User: The target is a LuxR C-terminal-related transcriptional regulator from unclassified Serratia, possibly just one domain of it.
Target sequence: MDARISGLSARSGIFFGCIRKLQENSGSVVIGDKCYYRLLCGIPGIRWVCFIDASLAVAEMARCFKSILRRRPCCMRLGEYRQIGVEAFSARTRKIIGLLLQGCPPHDIAHECGIQAKTVSLYKRSVMQRLNVHSTQELAIKSALMKAQW
Starting binder, a 68-residue minibinder: MDEKNEAIIVDLGDGFLVVISIEFLRSMDEEDAEELMNLVEEFREEYEEVRRRRRRRRRRRRRRRRRR

Folding the sequences together gives this model.
């Protein structure tokens, strides 16, 4: 282990679990794959300063850090989401997503809501697009980060 | 599917953290990883200097108020 890492009070943890704890306390600098930025974008209460793309050379990362000290924006914006909560969605949408995340099959959701199964898919895709998630697993992760109660 | 869910968290103090994915660190050779960690340490030192200046400014304002 590098002695400098030890001196920085470094520790390891589950990435999204660590980020969720940060939502309550402070901003941060996150260095990682662009998928991490996509999942973090628009989460209410996150006070992070910027995201640094892991594909950058270390010299480019140095410029990002200097920009942070000078309070220049260095985060990439993906889409139009600045902050999004469950209150942005209709009661029907929230019910459908809640059942989906509980593991209910789409057919059962359609029956419960009095709609067609293809309509359940339309609601799911619309929410996924607005939250910029690409799978049900990502939807679940982002919901947890949002502290969403669907 | 979340193959690389681990991260190193560097605490810079005052609730400011640097979060680095372990997947990324493992993909770097040793020289680049050492350079990155040196950069983070340099950033920590500069950030602490900014914090010290802000705390001194706050203390001076409180002292002037109490003297009035």
């Amino acid at each position: 282990m590098d002695a400098r890492i030890s001196g920085l009070s470094a520790r390891s943890g589950i990435f999204f679990g660590c980020i969720r704890k940060l939502q309550e306390n402070s901003g941060s600098v996150v260095i990682g794959d662009k998928c991490y930025y996509r999942l973090l974008c628009g989460i209410p209460g996150i006070r992070w300063v910027c995201f640094i793309d892991a594909s950058l050379a270390v010299a480019e990362m140095a410029r990002c850090f200097k920009s942070i000290l000078r309070r220049r924006p260095c985060c990439m914006r993906l889409g139009e989401y600045r902050q999004i909560g469950v209150e942005a969605f209709s009661a029907r949408t929230r019910k459908i997503i809640g059942l989906l995340l509980q593991g209910c099959p789409p057919h059962d959701i359609a029956h419960e809501c009095g709609i067609q199964a293809k309509t359940v898919s339309l609601y799911k895709r619309s929410v996924m697009q607005r939250l910029n998630v690409h799978s049900t697993q990502e939807l679940a992760i982002k919901s947890a980060l949002m502290k969403a109660q669907w | 599917m979340d193959e690389k869910n681990e991260a190193i968290i560097v605490d810079l103090g005052d609730g400011f953290l640097v979060v680095i994915s372990i997947e990324f660190l493992r993909s770097m050779d040793e020289e680049d990883a050492e350079e990155l960690m040196n950069l983070v340490e340099e950033f920590r030192e500069e950030y602490e200097e900014v914090r010290r200046r802000r705390r001194r400014r706050r203390r001076r304002r409180r002292r002037r108020r109490r003297r009035r």
Nothing here was tested at the bench: the structures and every effect on binding are a model's predictions. The first design swaps leucine 17 to isoleucine, phenylalanine 24 to leucine and leucine 39 to alanine. How does it compare with the start?

Reply: In the start, the binder's Leu17 touches the target's Leu22 and pairs its backbone with Gly27 and Val29. Phe24 meets the target's Ile31, Ala54 and Met61, and Leu39 meets Met61, Ala62 and Phe65. The trio outperforms the start by a wide margin in silico and becomes the baseline. Ile17 keeps its pairing and now lies against the target's Lys21, Asn25 and Ser28, while Leu24 keeps only Ala54 and Ala39 only Phe65. The binder also shifts, losing some backbone pairing from its first strand. These contacts don't explain the gain, and no single swap can claim it.

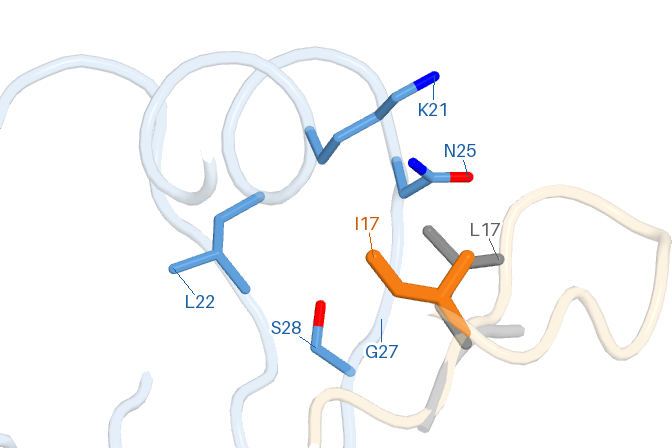
Leucine 17 to isoleucine, with the old side chain in gray, the new one in orange and the target's Lys21, Leu22, Asn25, Gly27 and Ser28 in blue. These views use one predicted model apiece and draw its polar contacts as dashes; the discussion ignores those that don't recur across predictions.

User: Next, alanine 7 to valine, valine 19 to glutamate, leucine 24 to alanine and valine 50 to leucine. What does that do?

Reply: Val19 is the busiest of the four: it lies against the target's Cys18 and Val30 and pairs backbones with Val29 and Ile31. Leu24 touches Ala54, while Ala7 and Val50 only graze Cys18 and Leu69. Predicted affinity is far lower, so the baseline stays. The model finds no placement it trusts, leaving no new contacts to read. A likely contributor is Glu19, which puts a charge among oily neighbors, though four swaps came together.

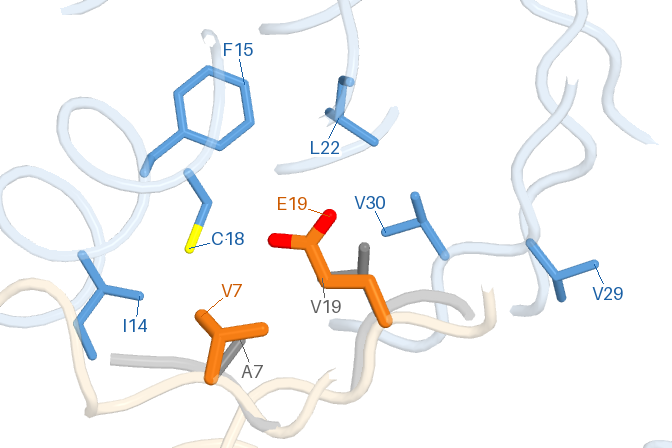
Valine 19 to glutamate and alanine 7 to valine, near the target's Ile14, Phe15, Cys18, Leu22, Val29 and Val30.

User: What about a single swap, glutamate 6 to aspartate?

Reply: Glu6, on the first strand, has no lasting contact with the target. The swap is predicted to be harmless, with no real change, and the baseline is kept. Asp6 now rests on the target's Ile14, and the binder's Leu24 also reaches Ile31. Aspartate has the same charge and is only slightly shorter, so a small effect is unsurprising.

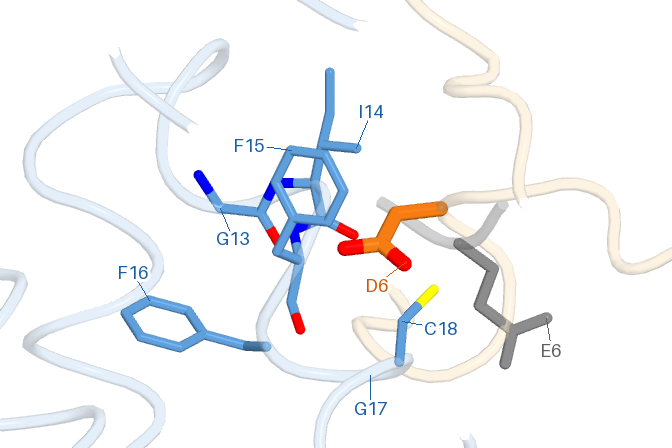
Glutamate 6 to aspartate, beside the target's Gly13, Ile14, Phe15 and Phe16.

User: Then alanine 7 to proline, valine 19 to serine and isoleucine 20 to threonine?

Reply: Val19 has the oily contacts and backbone pairing already described; Ala7 brushes the target's Cys18 and Ile20 brushes Ile31. This design is a far poorer predicted binder and is dropped. Again the model commits to no pose. Proline generally fits badly inside a strand, and serine gives up Val19's oily surface; either could contribute, and the design can't separate them.

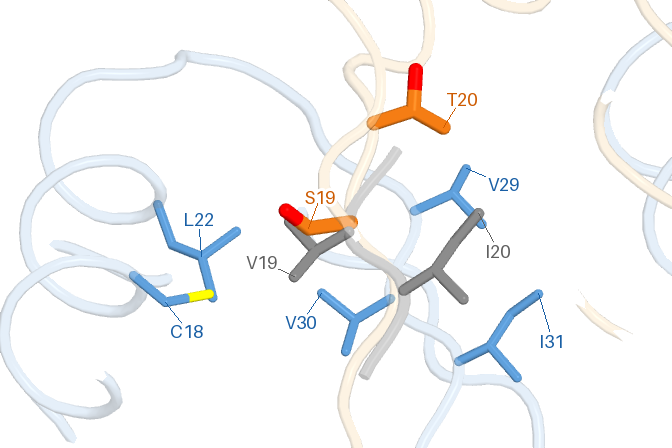
Valine 19 to serine and isoleucine 20 to threonine, near the target's Cys18, Leu22, Val29, Val30 and Ile31.

User: How about isoleucine 17 to serine, aspartate 32 to phenylalanine, phenylalanine 43 to tyrosine and arginine 54 to leucine?

Reply: Ile17 touches the target's Lys21, Asn25 and Ser28 besides its backbone pairing. Phe43, on the second helix, sits among Val29, Phe65, Ile68 and Leu69. Asp32 skims Val58, and Arg54 lies near the like-charged Arg71. Together the swaps are predicted to be severely harmful, and the baseline stands. No reliable pose emerges. Serine 17 and tyrosine 43 both add polarity where the binder had purely oily side chains, which may be part of the trouble.

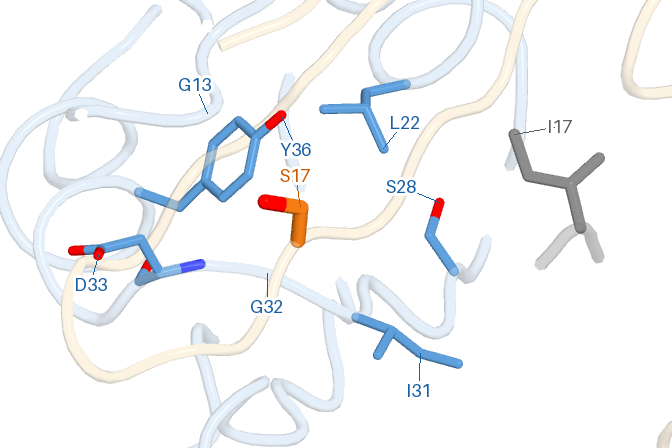
Isoleucine 17 to serine, laid onto the earlier pose, with the target's Leu22, Ser28, Ile31 and Tyr36 among the residues drawn.

User: And alanine 7 to glutamate, isoleucine 17 to leucine, isoleucine 20 to valine and glutamate 46 to arginine?

Reply: Glu46 forms a salt bridge with the target's Lys66 and also touches Leu69. Ile17 has the contacts just given, while Ala7 and Ile20 make only light ones. The design underperforms badly in silico, and the baseline remains. Here there is a pose, though a shifted one: Arg46 keeps Leu69 but faces Lys66 with a matching charge, Leu17 loses Ser28, Glu7 rests on Cys18, and Val20 still only grazes Ile31. Reversing the charge at 46 probably hurts, but its share is unknown.

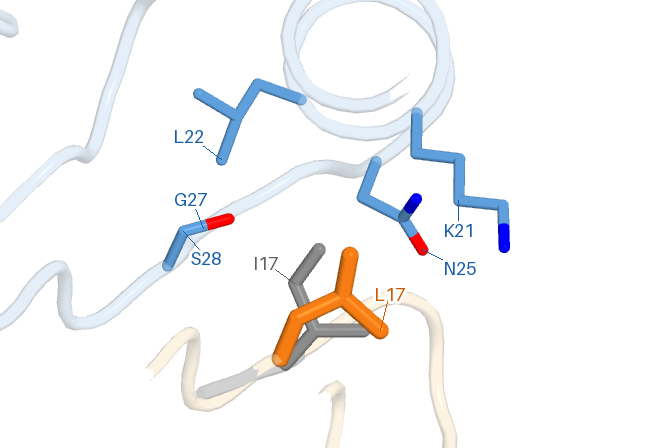
Isoleucine 17 to leucine, beside the target's Lys21, Leu22, Asn25, Gly27 and Ser28.

User: Now glutamate 6 to proline, aspartate 14 to tyrosine and aspartate 32 to glutamate?

Reply: Glu6 has no steady partner, Asp14 lightly touches the target's Ser26, and Asp32 does the same with Val58. The set is predicted to be harmless, about level with the baseline, which is retained. Pro6 now lies against the target's Gly13 and Ile14; Tyr14 and Glu32 touch no more than their predecessors did. With so little contact at stake, these positions seem tolerant.

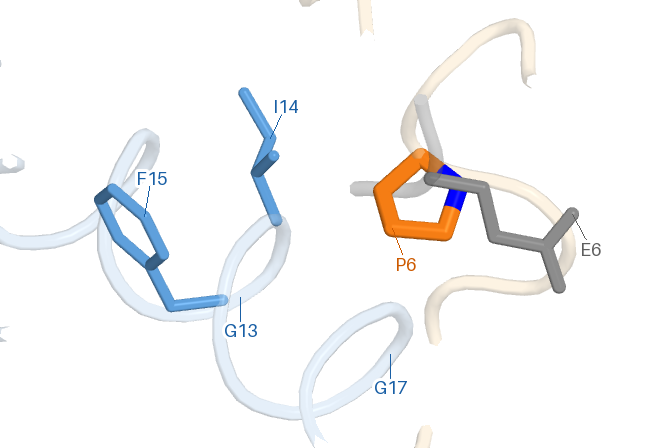
Glutamate 6 to proline, beside the target's Gly13, Ile14, Phe15 and Gly17.

User: Does glutamate 23 to asparagine matter?

Reply: Glu23, on the first helix, lightly touches the target's Ala10 and Arg11. Predicted affinity is essentially unchanged, and the baseline holds. Asn23 still brushes Ala10 but not Arg11. Elsewhere, Asp32 gains contact with Val58, Leu36 loses it, and Phe16 lets go of Ser28 and Val29. The old contact was slight, so losing the negative charge probably costs little in this setting.

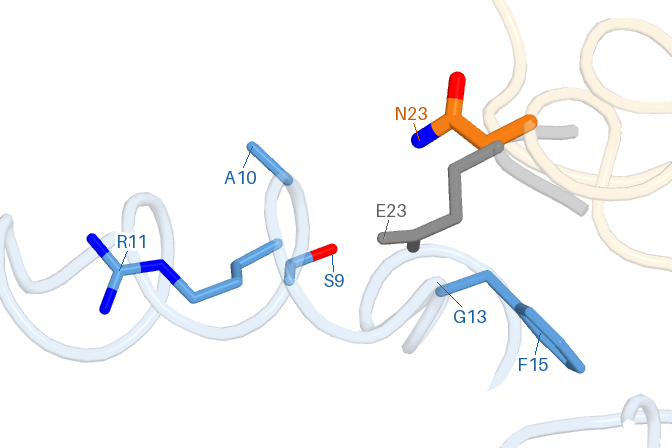
Glutamate 23 to asparagine, near the target's Ser9, Ala10, Arg11, Gly13 and Phe15.

User: What follows from leucine 36 to isoleucine, alanine 39 to glycine and glutamate 46 to alanine?

Reply: These line the second helix: Leu36 touches the target's Val58 and Met61, Ala39 touches Phe65, and Glu46 has its salt bridge to Lys66 plus contact with Leu69. The design is a far poorer predicted binder, so it isn't carried forward. The model offers no dependable pose. Glycine tends to loosen helices, one plausible cause among three.

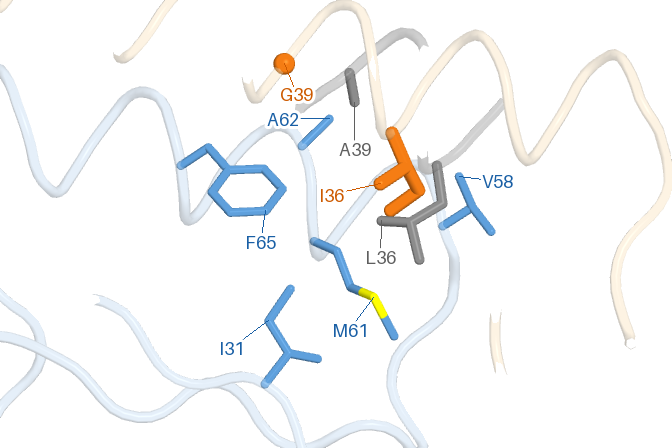
Leucine 36 to isoleucine and alanine 39 to glycine, near the target's Ile31, Val58, Met61, Ala62 and Phe65.

User: Try alanine 7 to leucine, phenylalanine 16 to tyrosine, serine 21 to glutamate and leucine 36 to valine. Better or worse?

Reply: Phe16 lies on the target's Gly27, Ser28 and Val29, and Leu36 on Val58 and Met61. Ala7 grazes Cys18; Ser21 grazes Ile31 and Tyr36. The design underperforms plainly in silico, and the baseline is unchanged. Leu7 gains Ile14 and firmer contact with Cys18, Glu21 forms a salt bridge with Arg11 and touches Tyr36, and Tyr16 meets Ser26 and Gly27. But Val36 only skims its old partners, and Gly15 and Val19 each lose a contact. The shorter Val36 may fill its site less well, outweighing the new salt bridge.

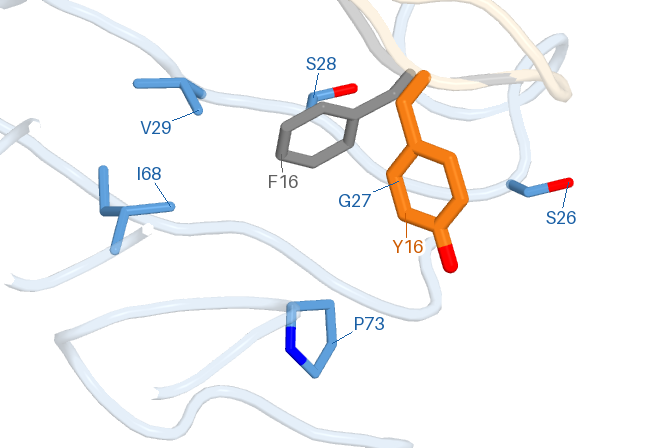
Phenylalanine 16 to tyrosine, near the target's Ser26, Gly27, Ser28 and Val29.

User: And lysine 4 to glutamate, asparagine 5 to histidine and phenylalanine 43 to tryptophan?

Reply: Lys4 and Asn5 hold nothing steadily, whereas Phe43 sits among the target's Val29, Phe65, Ile68 and Leu69. Predicted affinity drops sharply, and the baseline stays in place. There is no trustworthy pose to inspect. Tryptophan is larger than phenylalanine and may not fit the same space, though the other two swaps can't be ruled out.

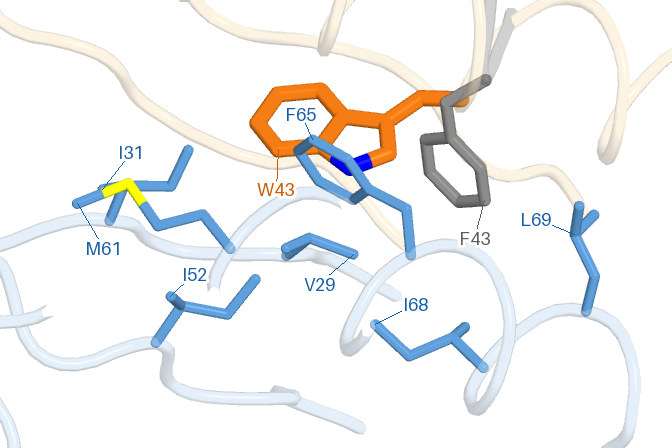
Phenylalanine 43 to tryptophan, laid onto the earlier pose, near the target's Val29, Phe65, Ile68 and Leu69.

User: Next is lysine 4 to valine, phenylalanine 16 to arginine, arginine 66 to proline and arginine 68 to asparagine.

Reply: Phe16 touches the target's Gly27, Ser28 and Val29; the other three have no steady contact. This design is a better predicted binder, by a clear step, and becomes the new baseline. Arg16's side chain hydrogen-bonds to the backbone of Ser26 and rests on Gly27. Val4 barely meets Gly17, and the tail residues still touch nothing. As the binder shifts, Gly15's backbone bonds to Asn25 instead of Ser26 and Gly27, and Ile17 gains Leu22 and a backbone bond to Ser28. A long, polar arginine plausibly suits this loop, but the gain belongs to the set.

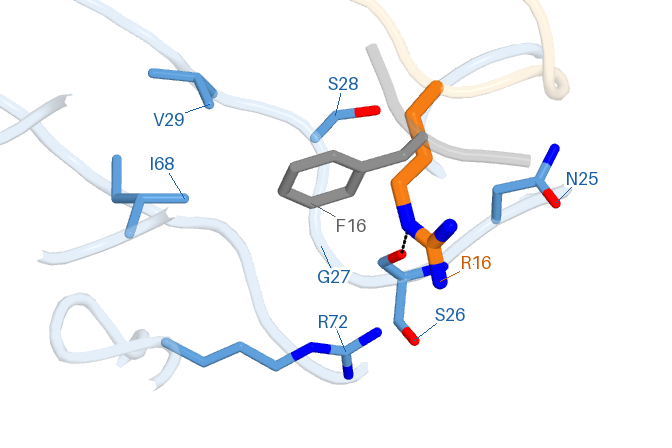
Phenylalanine 16 to arginine, near the target's Asn25, Ser26, Gly27, Ser28 and Val29.

User: On that baseline, what of asparagine 5 to glycine, isoleucine 9 to phenylalanine, leucine 24 to isoleucine and valine 40 to threonine?

Reply: Asn5 touches the target's Gly13, Ile9 brushes Cys18, Leu24 meets Ala54, and Val40 meets Phe65. The combination is predicted to be strongly harmful and is set aside. No pose is convincing enough to show what replaces those contacts. Threonine 40 makes an oily contact more polar, a possible factor but not an isolated one.

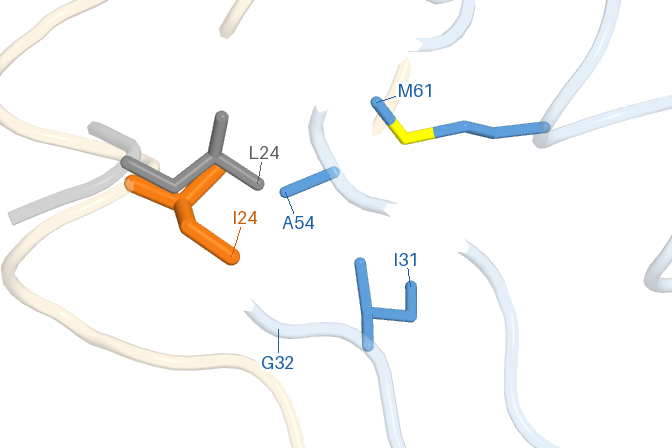
Leucine 24 to isoleucine, near the target's Ile31, Gly32, Ala54 and Met61.

User: Valine 40 to threonine again, now with glutamate 23 to tyrosine and arginine 54 to isoleucine?

Reply: In this baseline Glu23 has a salt bridge with the target's Arg11, Val40 touches Phe65, and Arg54 has no steady contact. The design is a much poorer predicted binder, and the baseline survives. Once more the model settles on nothing firm. Threonine 40 now appears in two failures, which is suggestive, but losing Glu23's charge could matter too.

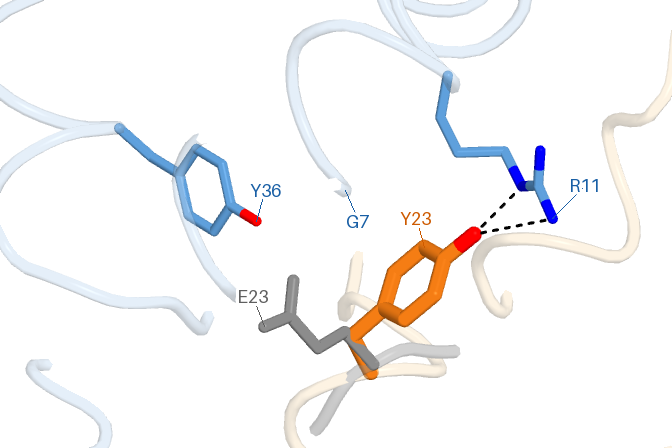
Glutamate 23 to tyrosine, near the target's Gly7, Arg11 and Tyr36.

User: What does glycine 15 to asparagine do by itself?

Reply: Gly15 sits in the loop between the strands, its backbone hydrogen-bonded to the target's Asn25. Alone, the swap is predicted to be harmful, a plain loss, so glycine stays. Asn15 only skims Glu24, Asn25 and Ser26. The pose moves: Arg16's backbone takes up a bond to Asn25, Ile9 gains Lys21, Ile17 trades Leu22 for Asn25, and Ala39 loses Phe65. Glycine's small size and flexibility probably suit this tight contact.

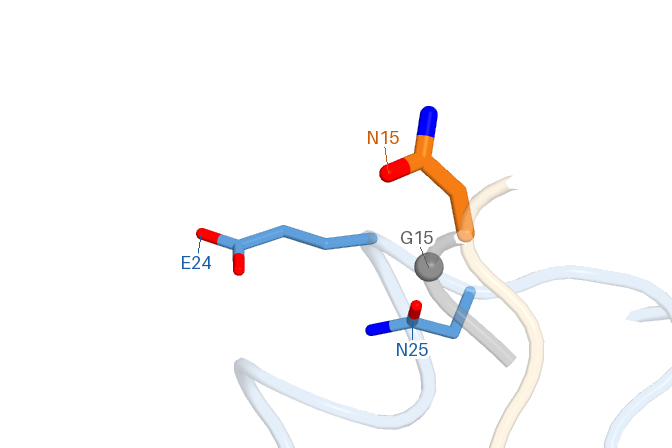
Glycine 15 to asparagine, beside the target's Glu24 and Asn25.

User: And asparagine 5 to tyrosine, also alone?

Reply: Asn5 touches only the target's Gly13. With tyrosine, the design outperforms the baseline clearly in silico and replaces it. Tyr5 pairs backbones with Phe15 and lies against Phe16, Tyr36, Leu39 and Ile141. Ile9 gains Arg11 and Cys18, and Asp11 gains a salt bridge to Arg11, though Val19 loses Val30. A large aromatic side chain likely suits this oily, aromatic patch far better than small, polar asparagine.

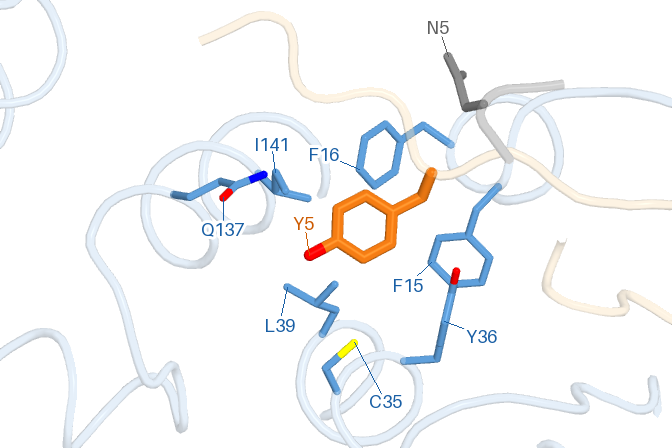
Asparagine 5 to tyrosine, with the old binder laid onto the new pose, near the target's Phe15, Phe16, Tyr36, Leu39 and Ile141.

User: From there, aspartate 11 to alanine, glutamate 41 to aspartate and glutamate 46 to arginine?

Reply: Asp11 forms salt bridges with the target's Arg11 and Lys21, Glu41 grazes Leu8, and Glu46 touches Leu69. Predicted affinity is far lower, and the baseline is untouched. The model gives no confident replacement contacts. Alanine 11 removes a negative charge facing two positive ones, a reasonable suspect, with arginine 46 another.

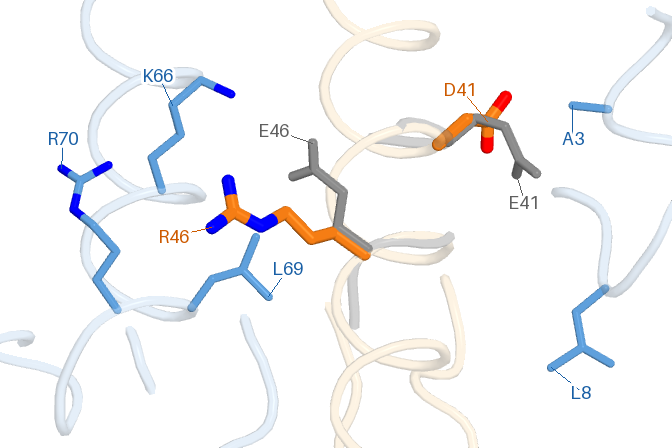
Glutamate 46 to arginine and glutamate 41 to aspartate, laid onto the earlier pose, near the target's Leu8, Lys66, Leu69 and Arg70.

User: Is aspartate 32 to alanine any different?

Reply: Asp32 only skims the target's Val58. The swap is predicted to be harmless, leaving the design level with the baseline, which is kept. Ala32 makes the same light contact, and Arg44 gains Ser9. The aspartate's charge has no partner here, so its loss probably matters little.

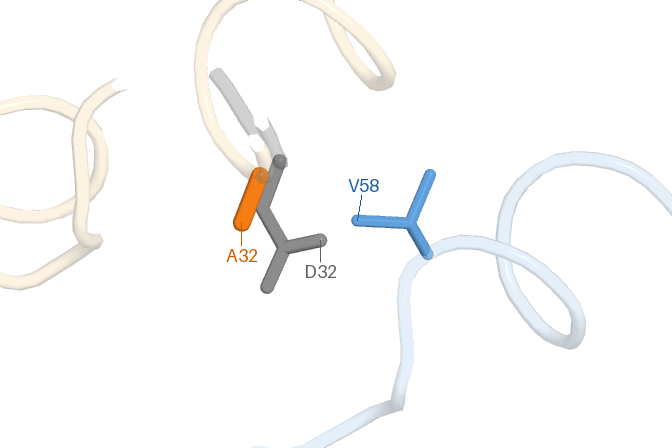
Aspartate 32 to alanine, beside the target's Val58.

User: Then alanine 7 to leucine, glycine 13 to glutamate and aspartate 32 to phenylalanine?

Reply: Ala7 now pairs backbones with the target's Gly13, the binder's own Gly13 has no steady contact, and Asp32 still grazes Val58. The trio is a far poorer predicted binder and is rejected. No believable pose comes out. All three side chains grow, so crowding is possible, but nothing identifies the culprit.

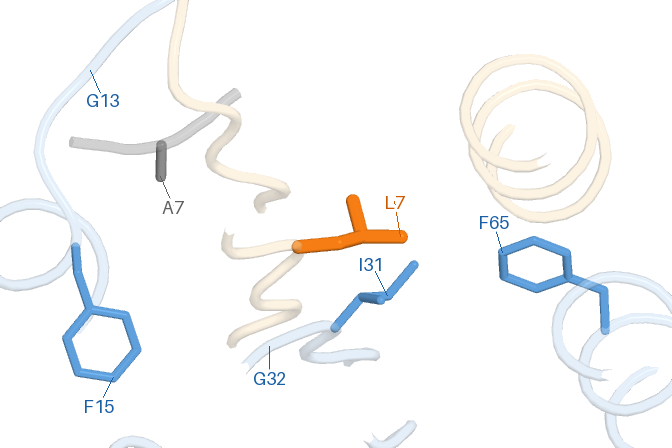
Alanine 7 to leucine, laid onto the earlier pose, near the target's Gly13, Phe15, Ile31 and Phe65.

User: Which design is best overall, and what does this target want from a binder?

Reply: The best is the one that gained tyrosine 5, predicted to be far better than the start.
Final binder: MDEVYEAIIVDLGDGRIVVISIELLRSMDEEDAEELMNAVEEFREEYEEVRRRRRRRRRRRRRRRPRN

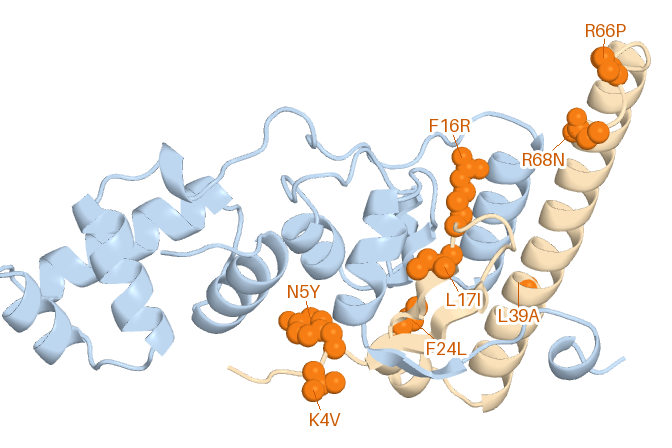
The whole final complex, with the target in pale blue, the binder in pale orange and the side chains that differ from the start as orange spheres.

The predictions favor two binder strands that pair with the target's backbone around Arg11 to Phe15 and Val29 to Ile31. Along them, keep 17 and 19 oily; polar swaps there appear only in failing sets. Tyrosine at 5 has the clearest support, since it was tested alone, and so does glycine at 15. Arginine at 16 looks good for the Ser26 loop, though it arrived with other swaps.

On the helices, the predictions favor oily side chains at 24, 36, 40 and 43, facing Ala54, Val58, Met61, Phe65, Ile68 and Leu69. Size seems to matter too, but those swaps were never isolated. Negative charge at 11 suits Arg11 and Lys21, and arginine at 46, near Lys66, is best avoided; both lessons are tentative. Positions 6 and 32 tolerate modest changes, but phenylalanine at 32 appears only in failures.